Reshaping an antibody against a Paenibacillus HPr domain

The target was an HPr domain-containing protein from Paenibacillus, and the binder was an antibody Fv.

Target sequence: MKALKITMQTDGFPVLFAKQLSQAAAAYTSEIRIIWEERNIISDVKSILGLMALEVKKGTVLTLTFDGSDEEQAMELEKLFE

Starting antibody: VH: QVQLQESGPGLVKPSETLSLTCTVSGGSISSSDFAWGWIRQPPGKGLEWIGSILYGEITYYNPSLKSRVTISVDTSKNQFSLKMNSMTAADTAVYYCARRAALELSPEVDLYALVLAYWGQGTLVTVSS VL: QSALTQPPSVSGAPGQRVAISCTGSSANIGADNSVHWYQQLPRTAPKLLIYGNSKRPSGVPDRFSGSQSGTSASLVITGLQPEDEADYFCQSFDSSLGAKVFGTGTKVTVL

Backbone model:
Amino acid sequence: MKALKITMQTDGFPVLFAKQLSQAAAAYTSEIRIIWEERNIISDVKSILGLMALEVKKGTVLTLTFDGSDEEQAMELEKLFE
Amino acid sequence: QVQLQESGPGLVKPSETLSLTCTVSGGSISSSDFAWGWIRQPPGKGLEWIGSILYGEITYYNPSLKSRVTISVDTSKNQFSLKMNSMTAADTAVYYCARRAALELSPEVDLYALVLAYWGQGTLVTVSS
Amino acid sequence: QSALTQPPSVSGAPGQRVAISCTGSSANIGADNSVHWYQQLPRTAPKLLIYGNSKRPSGVPDRFSGSQSGTSASLVITGLQPEDEADYFCQSFDSSLGAKVFGTGTKVTVL
């Protein structure tokens, strides 16, 4: 399993970003999770509904986790948060 | 079914280092969505979170204990451990290891809560001269 | 000082209702950080009782309920039974401390 931290560049996950991110994540077989550690909430990055429900603010630090045979390749998703 | 068991010395002298190990069975310690933690309870008192190790490498420590605590993982033995330096009588407690789990919060929006759902039986550590 | 304060004890007769308060602050419960509740029977490890303010894990009877309002939370036990005699702890995250925090604990006595 691999993990990294990202910082939100937007308030929440606008529907177009949630769709882009979830579709990019769906190309990988790994389980890909996004975790708001301060609030103890976890969502599946492949779920548009889960992403949009987080209601984070710009500047919120979240943890991405990647677990599967392609977990190292899936870490490229970090680029979408730049 | 994942099970956790604490092991280590029941007695530690003042100023020495406590070393505890939690052995995980029925599952891999490298499983993706869980954190592994240590909690303690002085006799007749409340619970104190010591710290957690997330994903085998990211650690969070209680700031009140941070200077004395190290949590680490040994994947080859399916274990995680606690080291606590400079023990005093105030550190006498039952020490628990625990696993975080993701439990459903809202099915309509695919949200989950991260909760300390599985606990070991605890091990008493006494600090005495 | 504990970040989450509970009454030291509450009591009730079998079949009665008891409530346990968990008083926090704007840094923990008031920051929308969820409250979880644990039951600790004598000489045993804590067991998760309520999570996410009000959710019951599988196997927990519906006579246990949790709620949150403002900076406080409450655990209610209805139809109190002798096996409910235990210590109860609330738990949340404190954003200013950067730590998981447990309440001071409440002993429930069944009369």
């Amino acid at each position: 399993m691999k993990a990294l931290k990202i910082t939100m560049q937007t308030d929440g996950f606008p529907v177009l970003f949630a769709k882009q991110l979830s579709q990019a994540a769906a190309a990988y077989t790994s389980e890909i999770r996004i975790i708001w550690e301060e609030r103890n909430i976890i969502s599946d990055v492949k779920s548009i509904l889960g992403l949009m429900a987080l209601e984070v603010k710009k500047g919120t630090v979240l943890t991405l986790t990647f677990d599967g045979s392609d977990e190292e390749q899936a870490m490229e998703l970090e680029k979408l948060f730049e | 079914q994942v099970q956790l068991q604490e092991s280590g010395p029941g007695l530690v002298k003042p100023s020495e280092t406590l070393s505890l190990t939690c052995t995980v069975s029925g599952g891999s310690i490298s499983s993706s969505d869980f954190a592994w933690g240590w909690i303690r309870q002085p006799p007749g008192k409340g619970l104190e979170w010591i710290g957690s190790i997330l994903y085998g490498e990211i650690t969070y420590y209680n700031p009140s204990l941070k200077s004395r605590v190290t949590i680490s993982v040994d994947t080859s033995k399916n274990q995680f451990s606690l080291k606590m330096n400079s023990m005093t009588a105030a550190d006498t407690a039952v020490y628990y290891c625990a696993r975080r789990a993701a439990l459903e919060l809202s099915p309509e929006v695919d949200l989950y809560a991260l909760v300390l759902a599985y606990w070991g039986q605890g091990t008493l550590v006494t600090v005495s001269s | 000082q504990s970040a989450l304060t509970q009454p030291p004890s509450v009591s009730g007769a079998p079949g009665q209702r008891v409530a346990i308060s968990c008083t926090g602050s704007s840094a923990n419960i008031g920051a929308d950080n969820s409250v979880h509740w644990y039951q600790q029977l004598p000489r045993t490890a804590p067991k998760l009782l309520i999570y996410g303010n009000s959710k019951r894990p599988s196997g927990v009877p519906d006579r246990f309920s949790g709620s949150q309002s403002g900076t406080s939370a409450s655990l209610v036990i209805t139809g109190l039974q002798p096996e409910d005699e235990a210590d109860y702890f609330c738990q949340s995250f404190d954003s200013s401390l950067g730590a998981k925090v447990f309440g001071t604990g409440t002993k429930v006595t069944v009369l």

Residues are numbered sequentially along each chain. The site ran along the target's strand from Asn40 to Asp44, taking in Glu37, Glu38 and Arg39 at one end, a helix bearing Gly50 and Ala53 beyond the other, and a nearby patch of strands around Ala3 and Ile35. All the structures and outcomes here came from computation, and none from experiment.

At the start, heavy CDR-H3 lay along that strand, with Tyr112 and Leu114 making backbone hydrogen bonds to the target's Ile42 and Asn40. Heavy Arg100 formed a salt bridge with target Glu37, CDR-H2 covered the Ala3 patch, and the light chain met Glu38, Arg39 and Asn40. Each design was built on the running best and compared with it.

The first design, heavy E108D, reduced predicted binding. This CDR-H3 glutamate had only grazed the target's Leu49, yet with aspartate the complex could not be placed reliably. The swap kept the charge and shortened the side chain, and so faint a contact does not explain the loss.

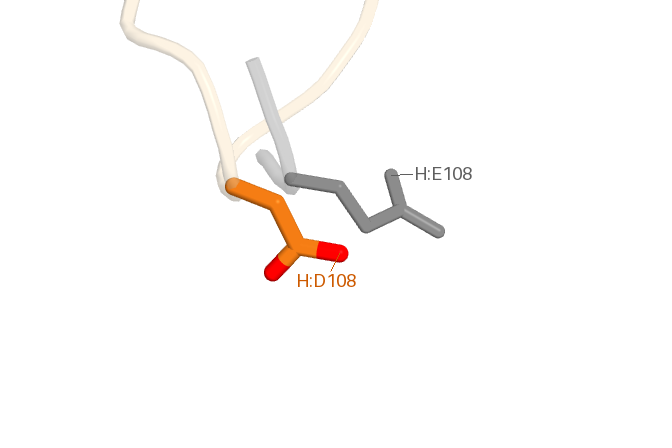
Heavy E108D, with no target residue near enough to draw; close-ups show the old side chain in gray, the new one in orange and target residues in blue. Dashes in these pictures mark polar contacts in a single prediction; a bond that most other predictions lack is treated as absent in the text.

Heavy L114N was predicted to be harmful. The CDR-H3 leucine had rested against the target's Asn40 and Ile42 while its backbone bonded to Asn40. Asparagine left the docking uncertain, probably because a polar amide is a poor partner for the hydrocarbon of Ile42.

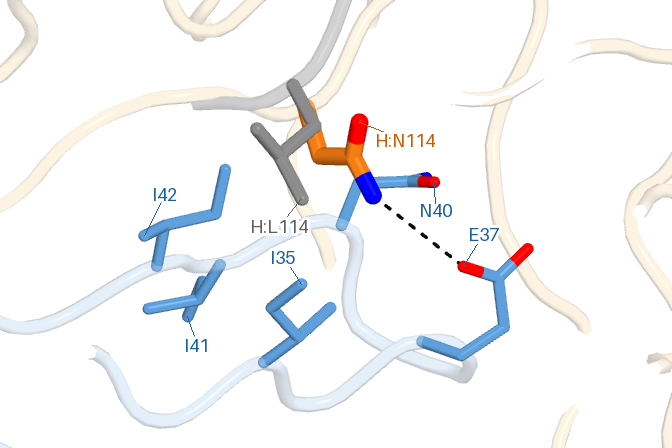
Heavy L114N beside target Ile35, Glu37, Asn40, Ile41 and Ile42.

Heavy I58F/A113L with light F93Y brought a predicted gain. In CDR-H2, isoleucine had scarcely reached the target's Ala3, whereas phenylalanine spread across Ala3, Leu4, Lys5 and Thr63. Heavy Leu113 brushed target Arg39, Asn40 and Ile41, where alanine had brushed only Asn40, and light Tyr93 kept the existing contact with Glu38. A flat ring suits the face of a sheet, but no swap could be credited separately. All three entered the running best.

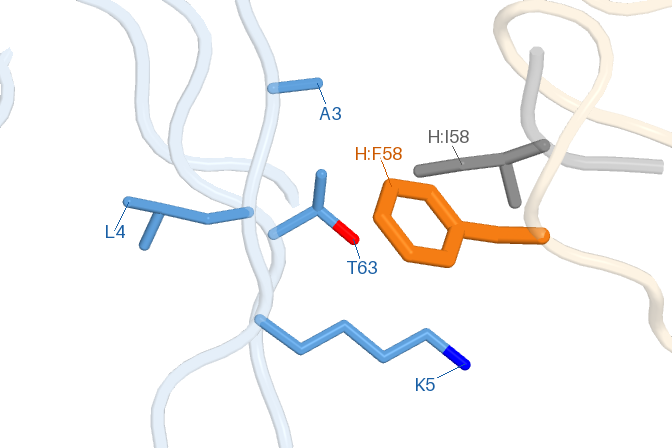
Heavy I58F with target Ala3, Leu4, Lys5 and Thr63.

With heavy L113Y, the modelled interface deteriorated. Tyrosine pressed on the target's Ile41 more closely than leucine had, but heavy Asp110 lost its hydrogen bond to Ser47 and came near the like-charged Asp44, while heavy Leu111 left Ala53. The ring may have won its contact by displacing the rest of the loop.

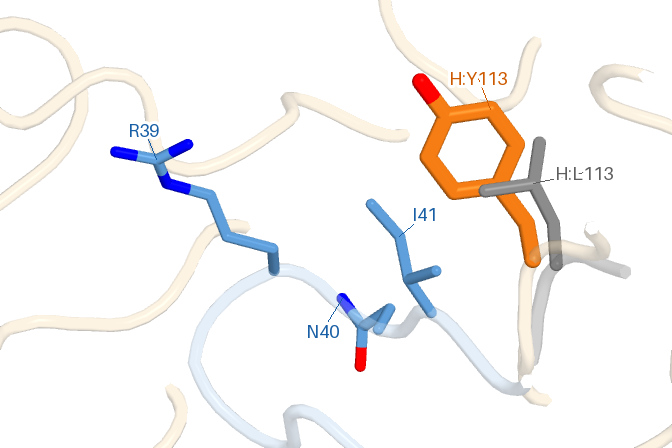
Heavy L113Y with target Arg39, Asn40 and Ile41.

Heavy V109R/L111Y/L113M produced a predicted loss. Arginine gave up valine's backbone bond to the target's Gly50 and merely skimmed the helix. Tyr111 retained target Ile41 and Ala53 but no longer covered Gly50, although Met113 settled against Asn40 and Ile41. Larger side chains may have fitted poorly against this nonpolar helix, but the blame could not be divided.

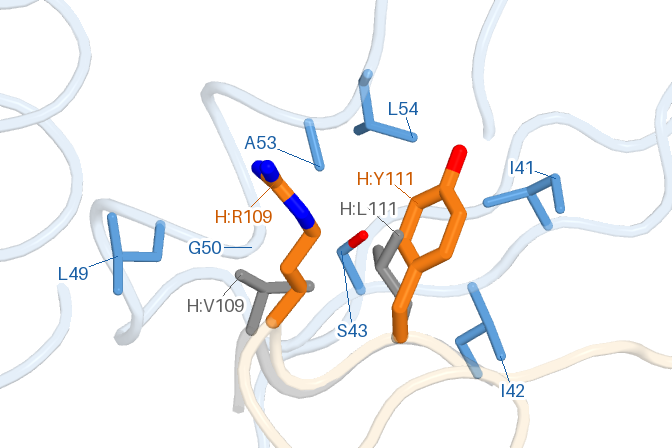
Heavy L111Y and V109R near target Ile41, Ile42, Ser43, Leu49, Gly50, Ala53 and Leu54.

Predicted binding fell with heavy A102Y. Alanine in CDR-H3 had hardly touched the target's Ile42, and tyrosine packed against it. Heavy Leu105 also reached Ile41 and heavy Asp110 gained a backbone hydrogen bond to Ser43, while heavy Leu114 lost its packing on Asn40. The added contacts did not pay, perhaps because the loop had to rearrange to make them.

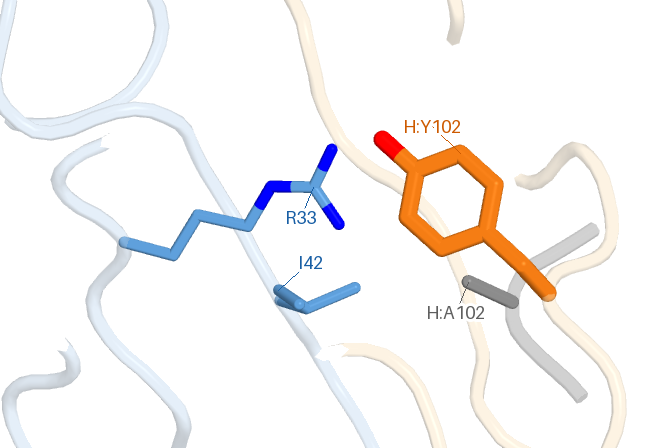
Heavy A102Y with target Arg33 and Ile42.

Heavy R100L/Y112H with light N33D gave a large predicted loss. No dependable arrangement of the complex emerged. Heavy Arg100 had held the target's Glu37 by a salt bridge and Asn40 by a hydrogen bond, neither of which a leucine side chain can supply. Heavy Tyr112 had bonded to and leaned on Ile42, and light Asn33 had done the same with Arg39, so several supports changed together.

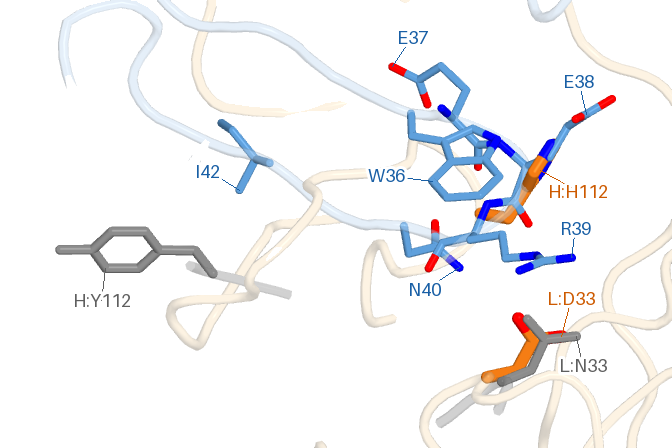
Heavy Y112H and light N33D, overlaid on the earlier design's pose, with target Trp36, Glu37, Glu38, Arg39, Asn40 and Ile42.

Heavy R100F/L111Y/Y112T also sharply reduced predicted binding. Again the antibody had no settled position. Phenylalanine removed the charge facing the target's Glu37, threonine offered Ile42 less surface than tyrosine, and a bulky ring replaced the leucine that had fitted against Ile41, Gly50 and Ala53. Any of these could have contributed.

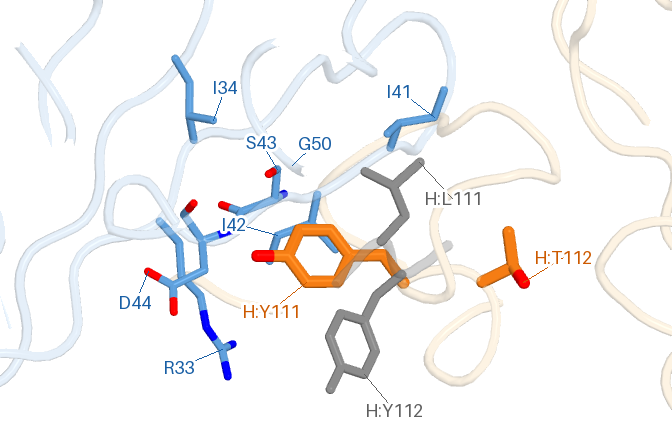
Heavy L111Y and Y112T, overlaid on the earlier design's pose, with target Arg33, Ile34, Ile41, Ile42, Ser43, Asp44 and Gly50.

Heavy S32R/Y112V/L113V was predicted to be very harmful. Ser32 in CDR-H1 had touched the target's Met1 and hydrogen-bonded to Asp67. Arginine might in principle pair with that aspartate, but the binding mode was too uncertain to tell. The valines also replaced the side chains facing target Ile42 and Ile41 with shorter, branched ones. This loss came with heavy Arg100 intact, though its source was not isolated.

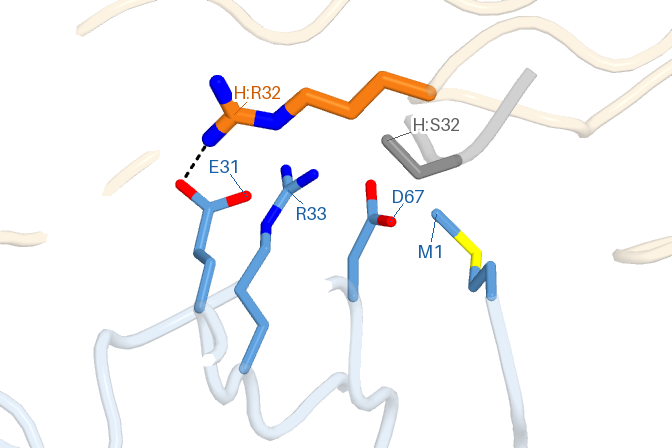
Heavy S32R with target Met1, Glu31, Arg33 and Asp67.

The modelled interface worsened with heavy Y55F. The CDR-H2 tyrosine had covered the target's Met1, Ala3, Ile35 and Thr65, and phenylalanine kept all but Ala3. The hydroxyl had no identified hydrogen bond, so it may simply have helped this ring fill its place.

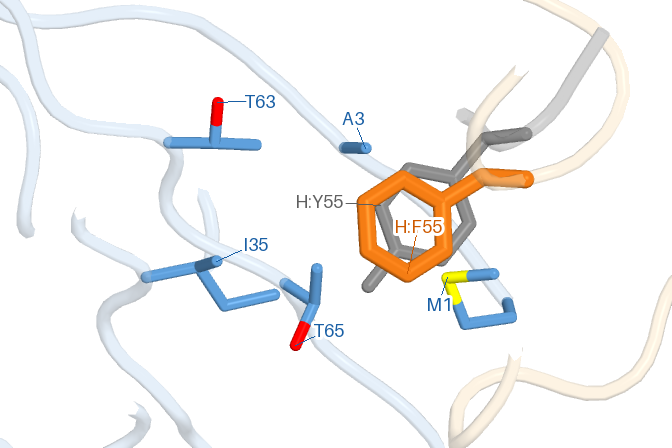
Heavy Y55F with target Met1, Ala3, Ile35, Thr63 and Thr65.

Heavy R100T caused a steep predicted loss. Threonine is short and neutral, unable to reproduce arginine's salt bridge to the target's Glu37 and unlikely to reach Asn40, and the docking became unreliable. Here the arginine was changed alone. Together with the designs carrying leucine and phenylalanine, this suggested that its long, positive side chain anchored the interface.

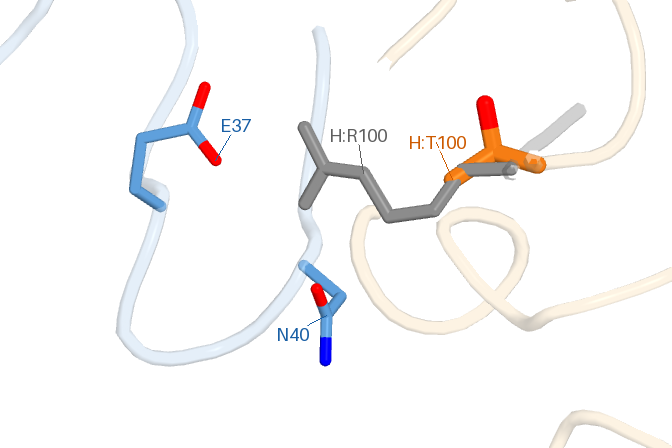
Heavy R100T, overlaid on the earlier design's pose, with target Glu37 and Asn40.

Heavy L114V lowered predicted binding. Valine preserved the backbone bond to the target's Asn40 and the packing on Asn40 and Ile42, but nearby heavy Tyr112 lost its own packing on Ile42. Since asparagine had also fared worse, the position seemed to need leucine's shape as well as its nonpolar character.

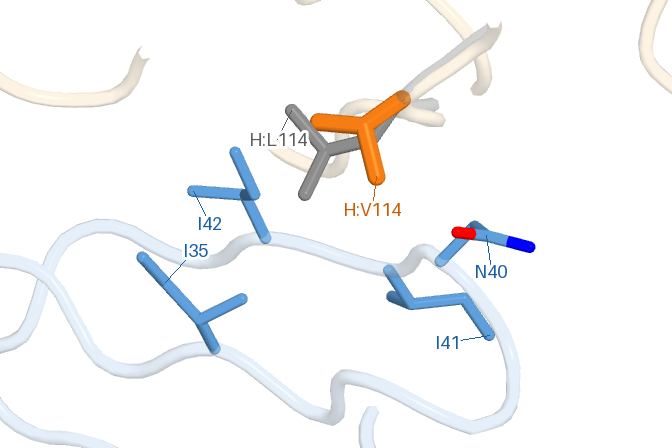
Heavy L114V with target Ile35, Asn40, Ile41 and Ile42.

Heavy Y55A/V109L with light S95D improved predicted binding. In CDR-L3, serine had made no lasting contact, while aspartate formed a salt bridge with the target's Arg39. Heavy Leu109 kept the backbone bond to Gly50 and added packing on Ala53. Heavy Ala55 gave up most of tyrosine's contact and heavy Ser32 left Met1, but heavy Leu54 now lay on Ile35 and heavy Leu113 on Ile41.

The ring at heavy 55 was therefore dispensable in this combination, even though trimming it to phenylalanine had been a predicted loss. Leu54 may have taken over part of its role, or the other swaps may have outweighed a cost. All three were carried forward.

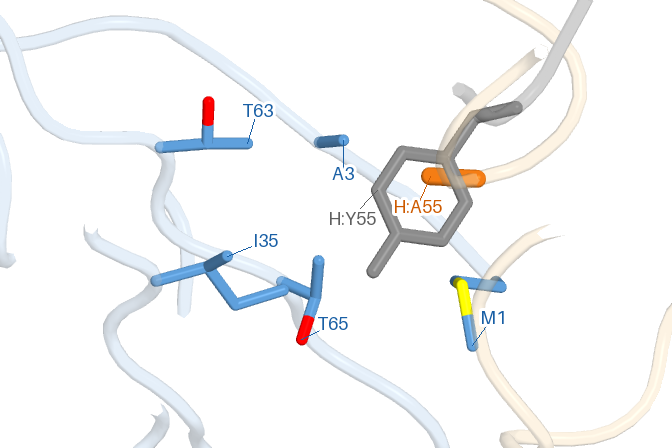
Heavy Y55A with target Met1, Ala3, Ile35, Thr63 and Thr65.

With heavy V115A, the modelled interface deteriorated badly. Neither side chain at this CDR-H3 position held a steady contact with the target, and heavy Tyr60 even gained a hydrogen bond to Thr63. The contacts do not account for the result, although valine may have supported the loop from within the antibody.

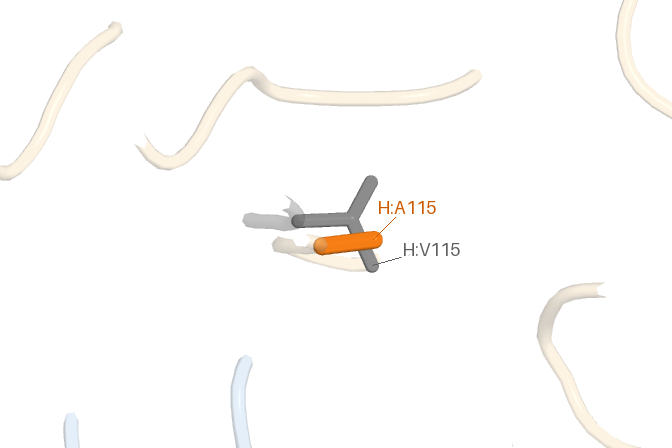
Heavy V115A, with no target residue near enough to draw.

Heavy D110G was predicted to be helpful. Aspartate had rested on the target's Ser47, close to the negative charge of Asp44. Glycine instead made a backbone-to-backbone hydrogen bond with Asp44, and heavy Leu109 gained a backbone hydrogen bond to Ser47, though heavy Leu113 lost packing on Asn40. Removing the repulsion and freeing the backbone probably let CDR-H3 follow the strand further. The glycine joined the running best.

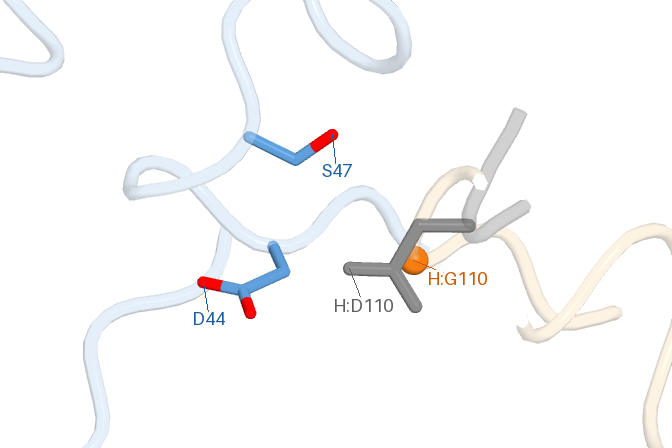
Heavy D110G with target Asp44 and Ser47.

A predicted loss followed heavy F58I/L109T/L113A. Ile58 kept the target's Ala3 and Lys5 but lost Leu4 and Thr63, and Ala113 only grazed Asn40. Thr109 traded leucine's contacts with Ser47 and Leu49 for Gly50 and Ala53. Heavy Leu111 gained Ala53, but heavy Leu54 left Thr63 and the bond from heavy Gly110 to Asp44 disappeared. This was consistent with a preference for the larger nonpolar side chains, without showing which mattered most.

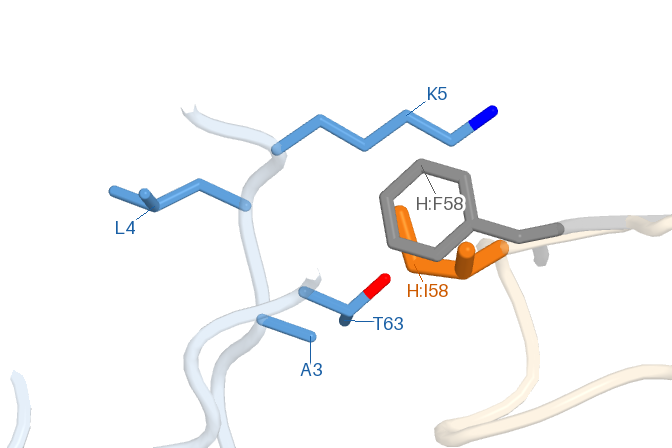
Heavy F58I with target Ala3, Leu4, Lys5 and Thr63.

Heavy E104P improved the modelled interface. Neither glutamate nor proline made sustained contact with the target, so the contacts offer no explanation. Proline restricts the backbone and may have steadied CDR-H3 in a useful shape, or losing the charge may have helped. The swap was kept.

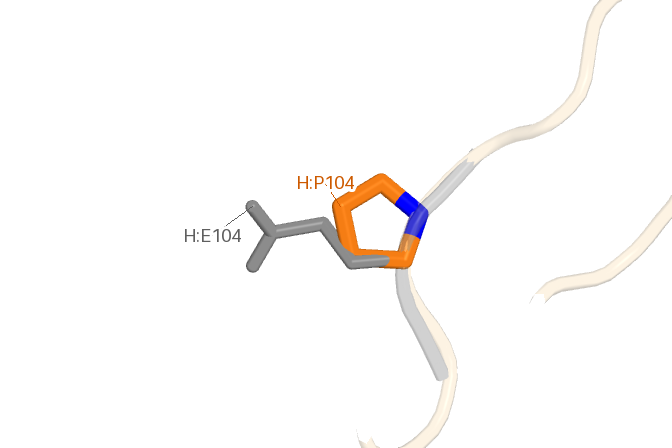
Heavy E104P, with no target residue near enough to draw.

That design was the best overall, with a confidently modelled interface and predicted binding far better than at the start. It carried heavy Y55A/I58F/E104P/V109L/D110G/A113L and light F93Y/S95D.

Final antibody: VH: QVQLQESGPGLVKPSETLSLTCTVSGGSISSSDFAWGWIRQPPGKGLEWIGSILAGEFTYYNPSLKSRVTISVDTSKNQFSLKMNSMTAADTAVYYCARRAALPLSPELGLYLLVLAYWGQGTLVTVSS VL: QSALTQPPSVSGAPGQRVAISCTGSSANIGADNSVHWYQQLPRTAPKLLIYGNSKRPSGVPDRFSGSQSGTSASLVITGLQPEDEADYFCQSYDDSLGAKVFGTGTKVTVL

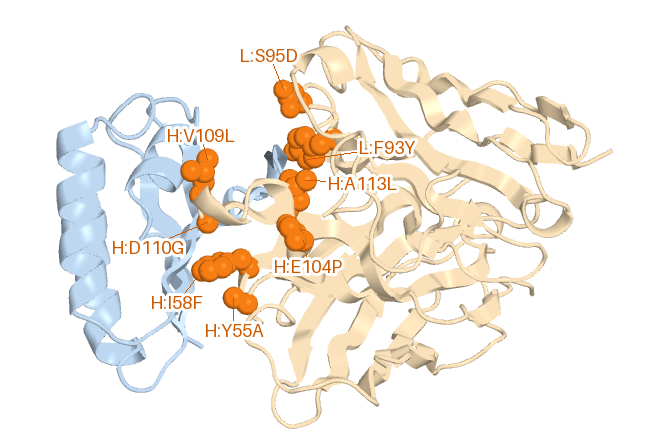
The whole final complex, with the target in pale blue, the binder in pale orange and side chains that differ from the start as orange spheres.

For this target, the predictions favor a CDR-H3 that pairs backbone to backbone with the exposed strand, heavy Leu114, Tyr112 and Gly110 meeting the target's Asn40, Ile42 and Asp44. Leucine was preferred at heavy 113 and 114, against Asn40, Ile41 and Ile42. They also favor matched charges, with the clearest evidence for heavy Arg100 facing Glu37. Light Lys100 paired with that glutamate too, while light Asp95 and Asn33 held the target's Arg39. On the flanks, the best design used a flat ring at heavy 58 over the Ala3 strand and leucines at heavy 109 and 111 against the helix, though these were tested only in combination.

The predictions argue against an acidic side chain beside the target's Asp44, tyrosine at heavy 102 or 113, a polar or shorter residue at heavy 114, and loss of the arginine at heavy 100. Even CDR-H3 positions with little or no target contact mattered, and there they favor proline at 104, keeping glutamate at 108 and, strongly, keeping valine at 115.